Biochemist: The target, a bacterial alpha/beta hydrolase or one domain of it, is: MNGGSIPYLSNITIPTLDLYGTEDIDPVLTTVNQRQAASSHNTRYSQKQIKGDHFFNDQNELLTQTVGDWLK

The starting nanobody, numbered sequentially like the target, is: QVQLQESGGGLVQPGGSLRLSCAASGLTSSNVLTGWFRQAPGKEREFVAMILNIGGRTDYADSVKGRFTISRDNGKNTVYLQMDSLKPEDTAVYYCAALFLSRRSLILSSLNFSWGQGTQVTVSS

A model of the two together, with the target as the first chain:
Amino acid sequence: MNGGSIPYLSNITIPTLDLYGTEDIDPVLTTVNQRQAASSHNTRYSQKQIKGDHFFNDQNELLTQTVGDWLK
Amino acid sequence: QVQLQESGGGLVQPGGSLRLSCAASGLTSSNVLTGWFRQAPGKEREFVAMILNIGGRTDYADSVKGRFTISRDNGKNTVYLQMDSLKPEDTAVYYCAALFLSRRSLILSSLNFSWGQGTQVTVSS
């Protein structure tokens, strides 16, 4: 799944947030370093881990704050 | 398919107020971030304010905190931006945008938002 994101990330330079949870699914958690390496050309790439599962259930405040901080 | 339509823009003097509206169609009871962005000539589109439809959490750009208030109408799928104490620097096209928070949209960029057509706000003496 997130291995499919590697080609996408390596080809973009627009502001990008790669947001994942501490209890995310294994395809997300096992590819963190690969996604960051694929994005090393993009100075406007951010990778951020916050508490939560893949859907961020019960994390509305943290999710809103994290996305808001990235948009600013 | 989400459609967003802004209204309420116009010409005002510095210190004045405007209220922008964003009418959303196609939104359902989903975890949606709705927000306002603006773009002045020659500049990139910048974040202004956002509100999460579940829980009503808000956030603002530092340049507008204390002057702008984002809110929503619970029954009408309409999001508002109340803009008070307007300055010439607030002159821009204002865009409403919506982001559905889902598993596949967590690598986020401007391409993940649905965008309205924009409404012009001009603050001039």
């Amino acid at each position: 799944m997130n291995g499919g994101s590697i080609p996408y990330l390596s080809n973009i330079t627009i502001p990008t947030l790669d947001l994942y949870g501490t209890e995310d699914i294994d395809p997300v958690l096992t590819t963190v370093n690969q996604r960051q390496a694929a994005s090393s050309h993009n100075t406007r790439y951010s990778q951020k881990q916050i508490k939560g599962d893949h859907f961020f259930n019960d994390q509305n405040e943290l999710l809103t704050q994290t996305v808001g901080d990235w948009l600013k | 398919q989400v459609q967003l339509q802004e209204s309420g823009g116009g010409l005002v003097q510095p210190g004045g107020s405007l209220r922008l509206s964003c009418a959303a169609s196609g939104l359902t009871s989903s975890n949606v971030l709705t927000g306002w962005f603006r773009q002045a000539p020659g500049k990139e589109r910048e974040f202004v304010a956002m509100i999460l439809n579940i829980g009503g959490r808000t956030d603002y750009a530092d340049s507008v905190k204390g002057r702008f208030t984002i809110s929503r109408d619970n029954g009408k799928n309409t999001v508002y931006l109340q803009m008070d104490s307007l300055k010439p620097e607030d002159t821009a096209v204002y865009y409403c945008a919506a982001l559905f928070l889902s598993r596949r949209s967590l690598i986020l960029s401007s391409l993940n938002f649905s965008w309205g057509q924009g409404t012009q706000v001009t603050v001039s003496s």

Where do they meet?

Structural biologist: All structures and outcomes here are computed, and none is measured in an assay. The nanobody's CDR3 pairs backbone to backbone with the target's strand at L17 and L19. Its other CDRs and framework lie against the target's helix bearing T64, V67 and L71.

Biochemist: What happens with D59Y, R103S and L108E?

Structural biologist: That variant scores far below the start, with no reliable pose. In the binder, CDR2's D59 had a salt bridge to target K72, while CDR3's R103 had no stable contact. Its L108 lay against target L17 and W70, greasy surroundings that probably suit glutamate poorly.

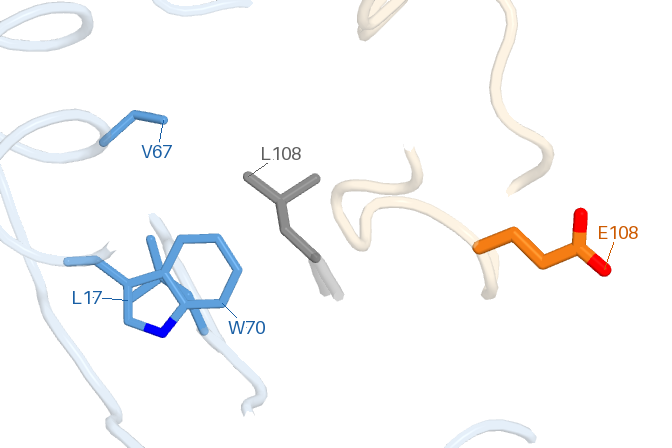
L108E overlaid on the earlier pose near L17, V67 and W70, with old side chain gray, new orange and target residues blue. Dashes in these pictures mark polar contacts in a single prediction; the text goes by what most predictions agree on, which may be fewer bonds.

Biochemist: And S109T with S110I, in CDR3?

Structural biologist: It scores level with the start, which stays. Threonine keeps target I14 and adds T16, but position 110 still only grazes the target.

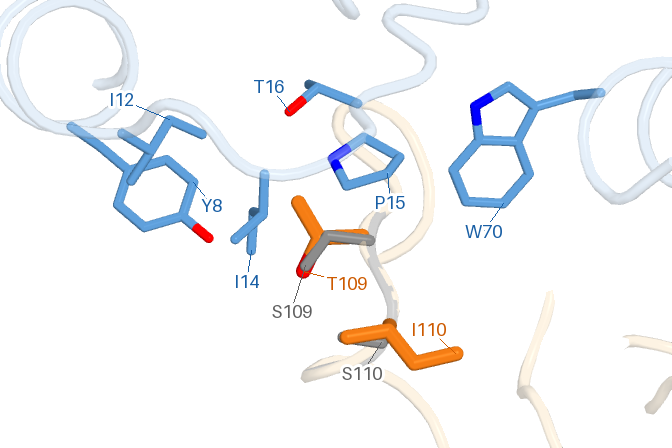
S109T and S110I near target I14, P15, T16 and W70.

Biochemist: How about L33I, R57S and L106K?

Structural biologist: This scores above the start and becomes the best design so far. CDR3's K106 retains the backbone bond to target L19, rests against L19 and F56, and hydrogen-bonds to H54's backbone. Lysine's long hydrocarbon stem and polar tip plausibly suit that spot. CDR1's I33 still meets target V67, while CDR2's S57 gives up a salt bridge to target E61. The credit can't be divided.

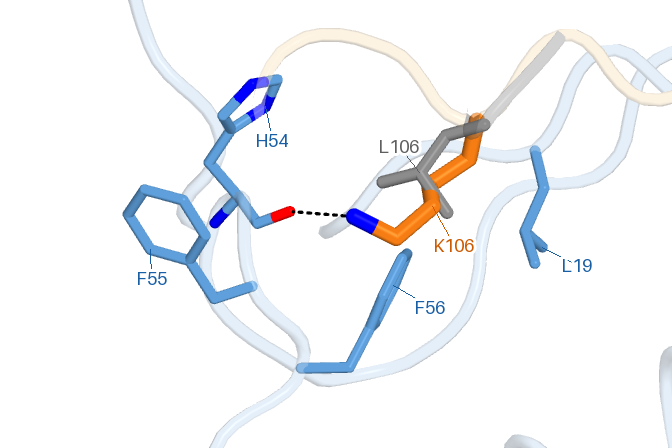
L106K beside target L19, H54, F55 and F56.

Biochemist: What do M50S, G55N and K106D do?

Structural biologist: They score far below the best design so far, without a dependable pose. In CDR2, M50 covered target T64 and V67, and G55 skimmed target N60. Serine and aspartate may be too short and polar to replace methionine and lysine.

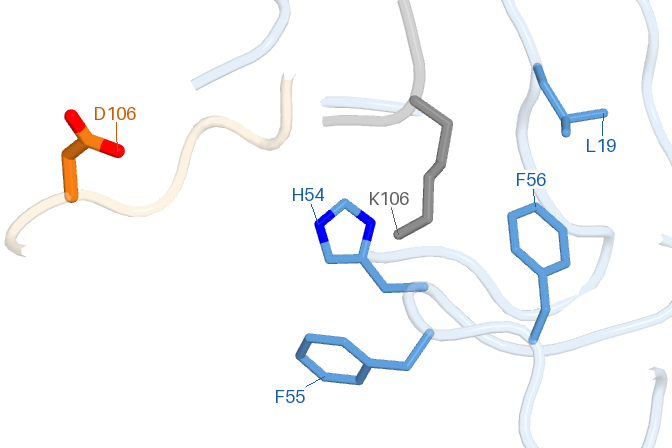
K106D overlaid on the earlier pose near target L19, H54 and F56.

Biochemist: And I107P with L108S?

Structural biologist: The pair scores below the best design so far. Proline trades target D18 for T16, while serine loses target W70 and the backbone bond to L17. The binder's K106 also lets go of target L19 and F56, suggesting the strand pairing comes apart.

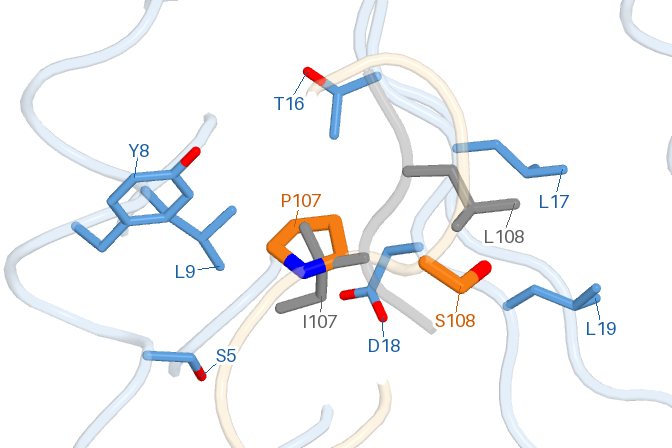
I107P and L108S near target L9, T16, L17 and D18.

Biochemist: What about R103M, S105G and L108H, all in CDR3?

Structural biologist: Again the variant scores below, and the pose moves. Methionine keeps target F55 but loses the bond to H54, and glycine loses the bond to target N2. Histidine leaves target L17 and W70 to hydrogen-bond with S5, and the pairing with L19 goes too.

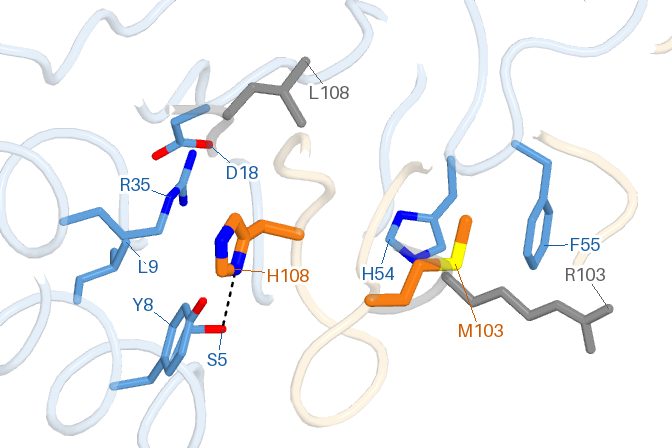
L108H and R103M near target S5, H54 and F55, with the old binder overlaid on the new pose.

Biochemist: And S57R, S105K and K106D?

Structural biologist: They score far below the best design so far, with no trustworthy pose. The replaced serines met target T64 and N2. Both variants containing K106D lose their pose, which casts suspicion on aspartate there without isolating it.

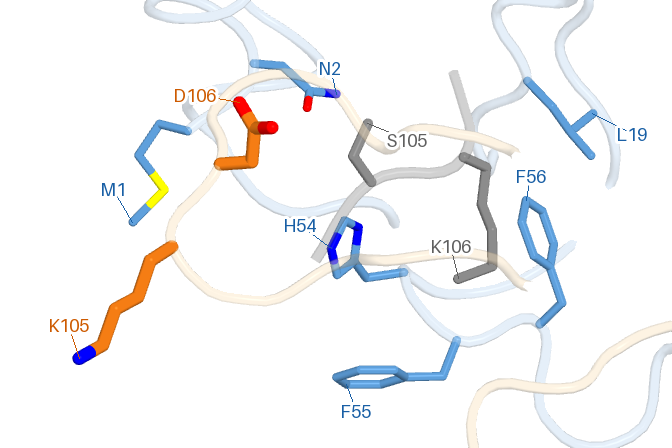
K106D and S105K overlaid on the earlier pose near target N2, L19 and F56.

Biochemist: How do M50Y, R104L and S109L fare?

Structural biologist: These also score far below, and the pose is unresolved. Tyrosine might crowd the target helix where the binder's flexible M50 fitted. CDR3's R104 bonded to target H54 through its backbone and S109 touched target I14, but the cause stays unclear.

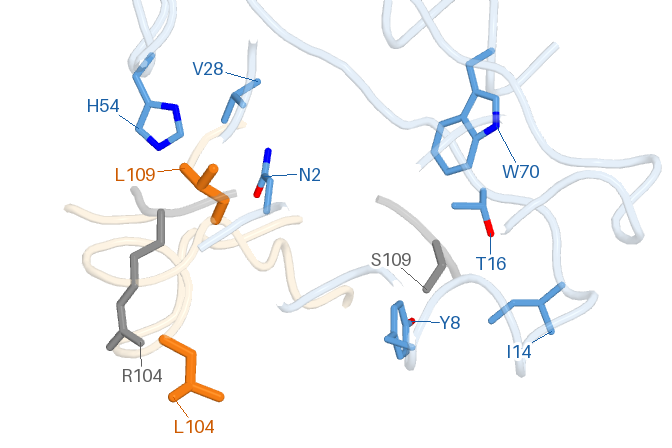
S109L and R104L overlaid on the earlier pose near target I14, T16 and H54.

Biochemist: And S57R with S105G?

Structural biologist: That scores below the best design so far. Arginine regains the salt bridge to target E61, while glycine loses the bond to target N2 and may loosen the loop. An added salt bridge doesn't guarantee stronger predicted binding.

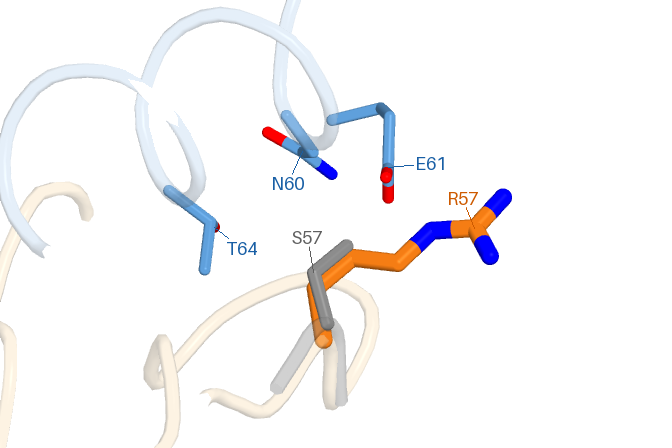
S57R beside target N60, E61 and T64.

Biochemist: What does L52H do in CDR2?

Structural biologist: It scores about even and isn't kept. Histidine rests against target N60 as leucine did, so this position seems to tolerate polarity.

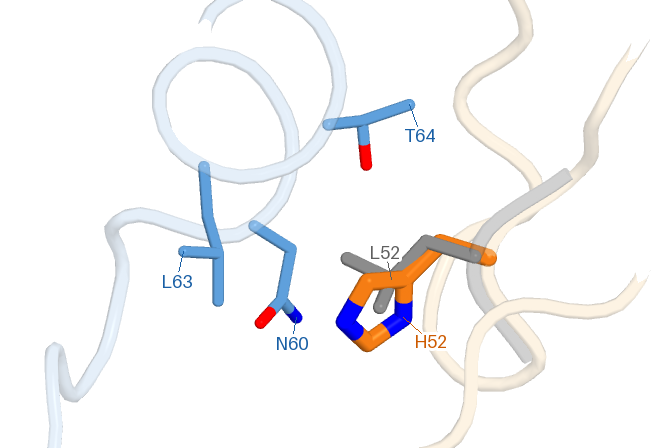
L52H near target N60, L63 and T64.

Biochemist: And I54L with S105E?

Structural biologist: Another tie, so neither is retained. CDR2's position 54 keeps its backbone bond to target N60. Glutamate loses the bond to target N2, which therefore looks dispensable.

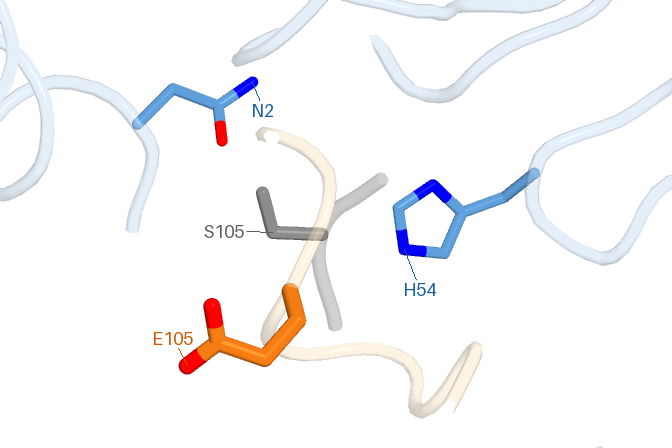
S105E near target N2 and H54.

Biochemist: What about L108P alone?

Structural biologist: It scores below the best design so far. The pose shifts, with proline leaving target L17 and W70 for D18 and R35, and the binder's K106 releasing target L19 and F56. Proline has no backbone NH to donate, which probably disrupts the strand pairing.

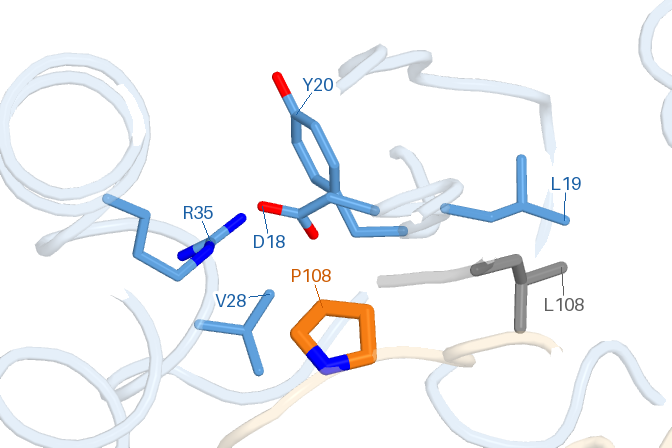
L108P near target D18 and R35, with the old binder overlaid on the new pose.

Biochemist: And S109T, S110I and L111D?

Structural biologist: This variant scores above the best design so far and replaces it. Threonine touches target Y8, I14 and T16, while isoleucine settles against target P15 and bonds backbone to backbone with it, apparently extending the pairing. CDR3's D111 still meets target I14. The first two substitutions were neutral earlier, but in another background, so L111D can't take sole credit.

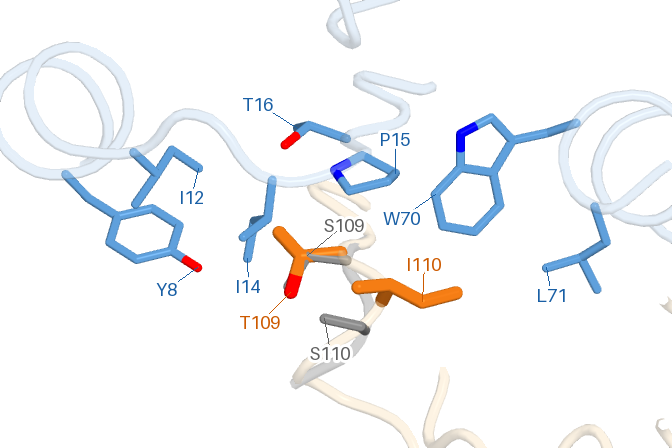
S109T and S110I near target Y8, I14, P15 and T16.

Biochemist: What comes of F100P, in CDR3?

Structural biologist: It scores above that design and is carried forward. Neither residue contacts the target consistently, so direct contacts don't explain it. Proline may stiffen the loop; nearby, the binder's I107 regains target L9 and its L101 leaves target L63.

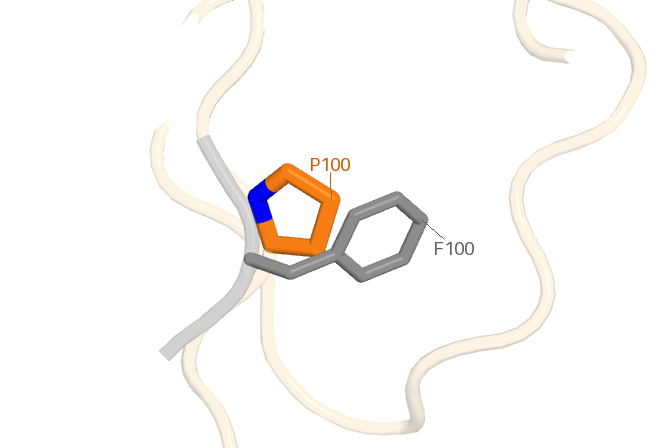
F100P, with no target residue near enough to draw.

Biochemist: And G55Q, R104K and L108I?

Structural biologist: They score on a par with the best design so far and are dropped. Glutamine leans on target N60, and lysine keeps the backbone bond to target H54. Isoleucine preserves the L17 pairing and W70 contact on the target, consistent with a need for an aliphatic side chain.

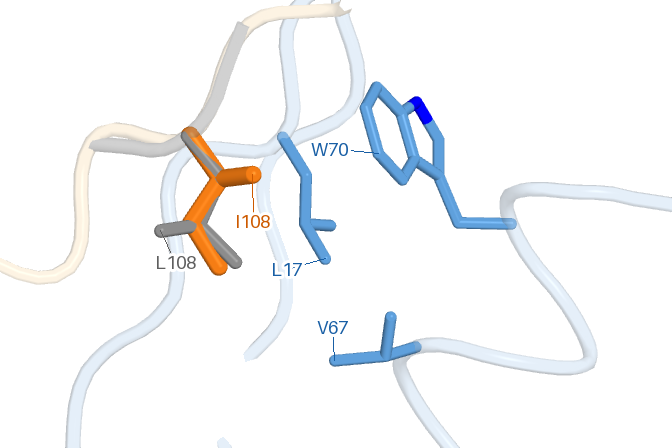
L108I beside target L17, V67 and W70.

Biochemist: How about T109Y with F113L?

Structural biologist: The variant scores above the best design so far and takes its place. Tyrosine's broad ring gives up target I14 but spans Y8, L9, I12 and T16, plausibly covering more hydrophobic surface. CDR3's smaller L113 only brushes target L71, and the binder's L108 gains target V67. Neither substitution is isolated.

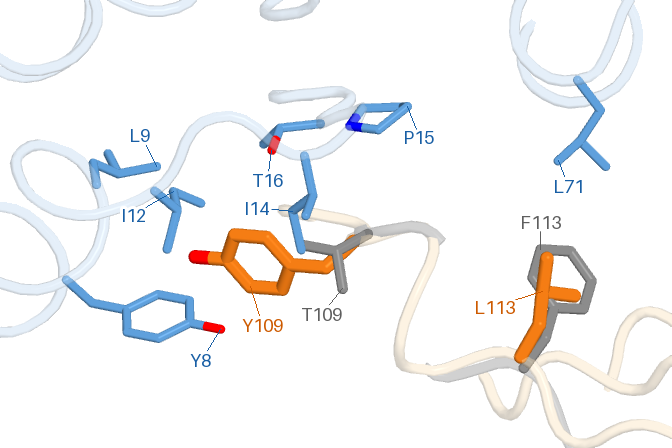
T109Y and F113L near target Y8, L9, I12, T16 and L71.

Biochemist: Which design is best overall?

Structural biologist: That last one, scoring far above the start with a confidently predicted interface. It carries L33I, R57S, F100P, L106K, S109Y, S110I, L111D and F113L.

Its sequence is: QVQLQESGGGLVQPGGSLRLSCAASGLTSSNVITGWFRQAPGKEREFVAMILNIGGSTDYADSVKGRFTISRDNGKNTVYLQMDSLKPEDTAVYYCAALPLSRRSKILYIDNLSWGQGTQVTVSS

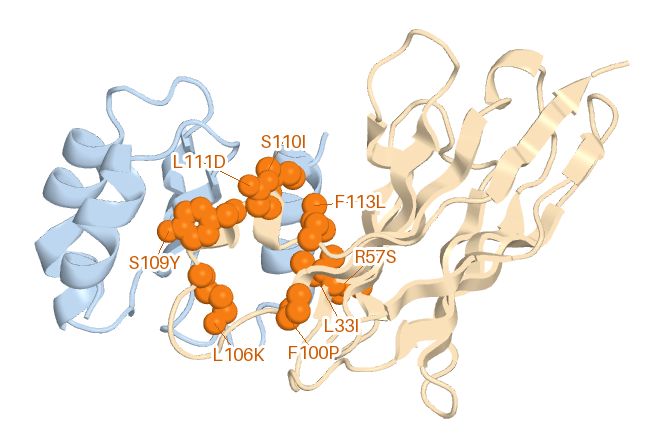
The final complex, target pale blue and binder pale orange, with side chains that differ from the start as orange spheres.

Biochemist: So what does this target want?

Structural biologist: The predictions favor a CDR3 whose positions 106, 108 and 110 pair with the target's backbone at L19, L17 and P15. They favor leucine or isoleucine at 108 against target W70, and proline at 100 shaping the loop. Lysine at 106, tyrosine at 109 and isoleucine at 110 suit the neighboring surfaces, though each arrived with other substitutions. The binder's I33, F37, F47 and M50 supply hydrophobic cover for the target helix.

They disfavor proline at 108 and, less certainly, polar or charged residues there, aspartate at 106, and replacing M50. Above all, avoid disturbing the strand pairing.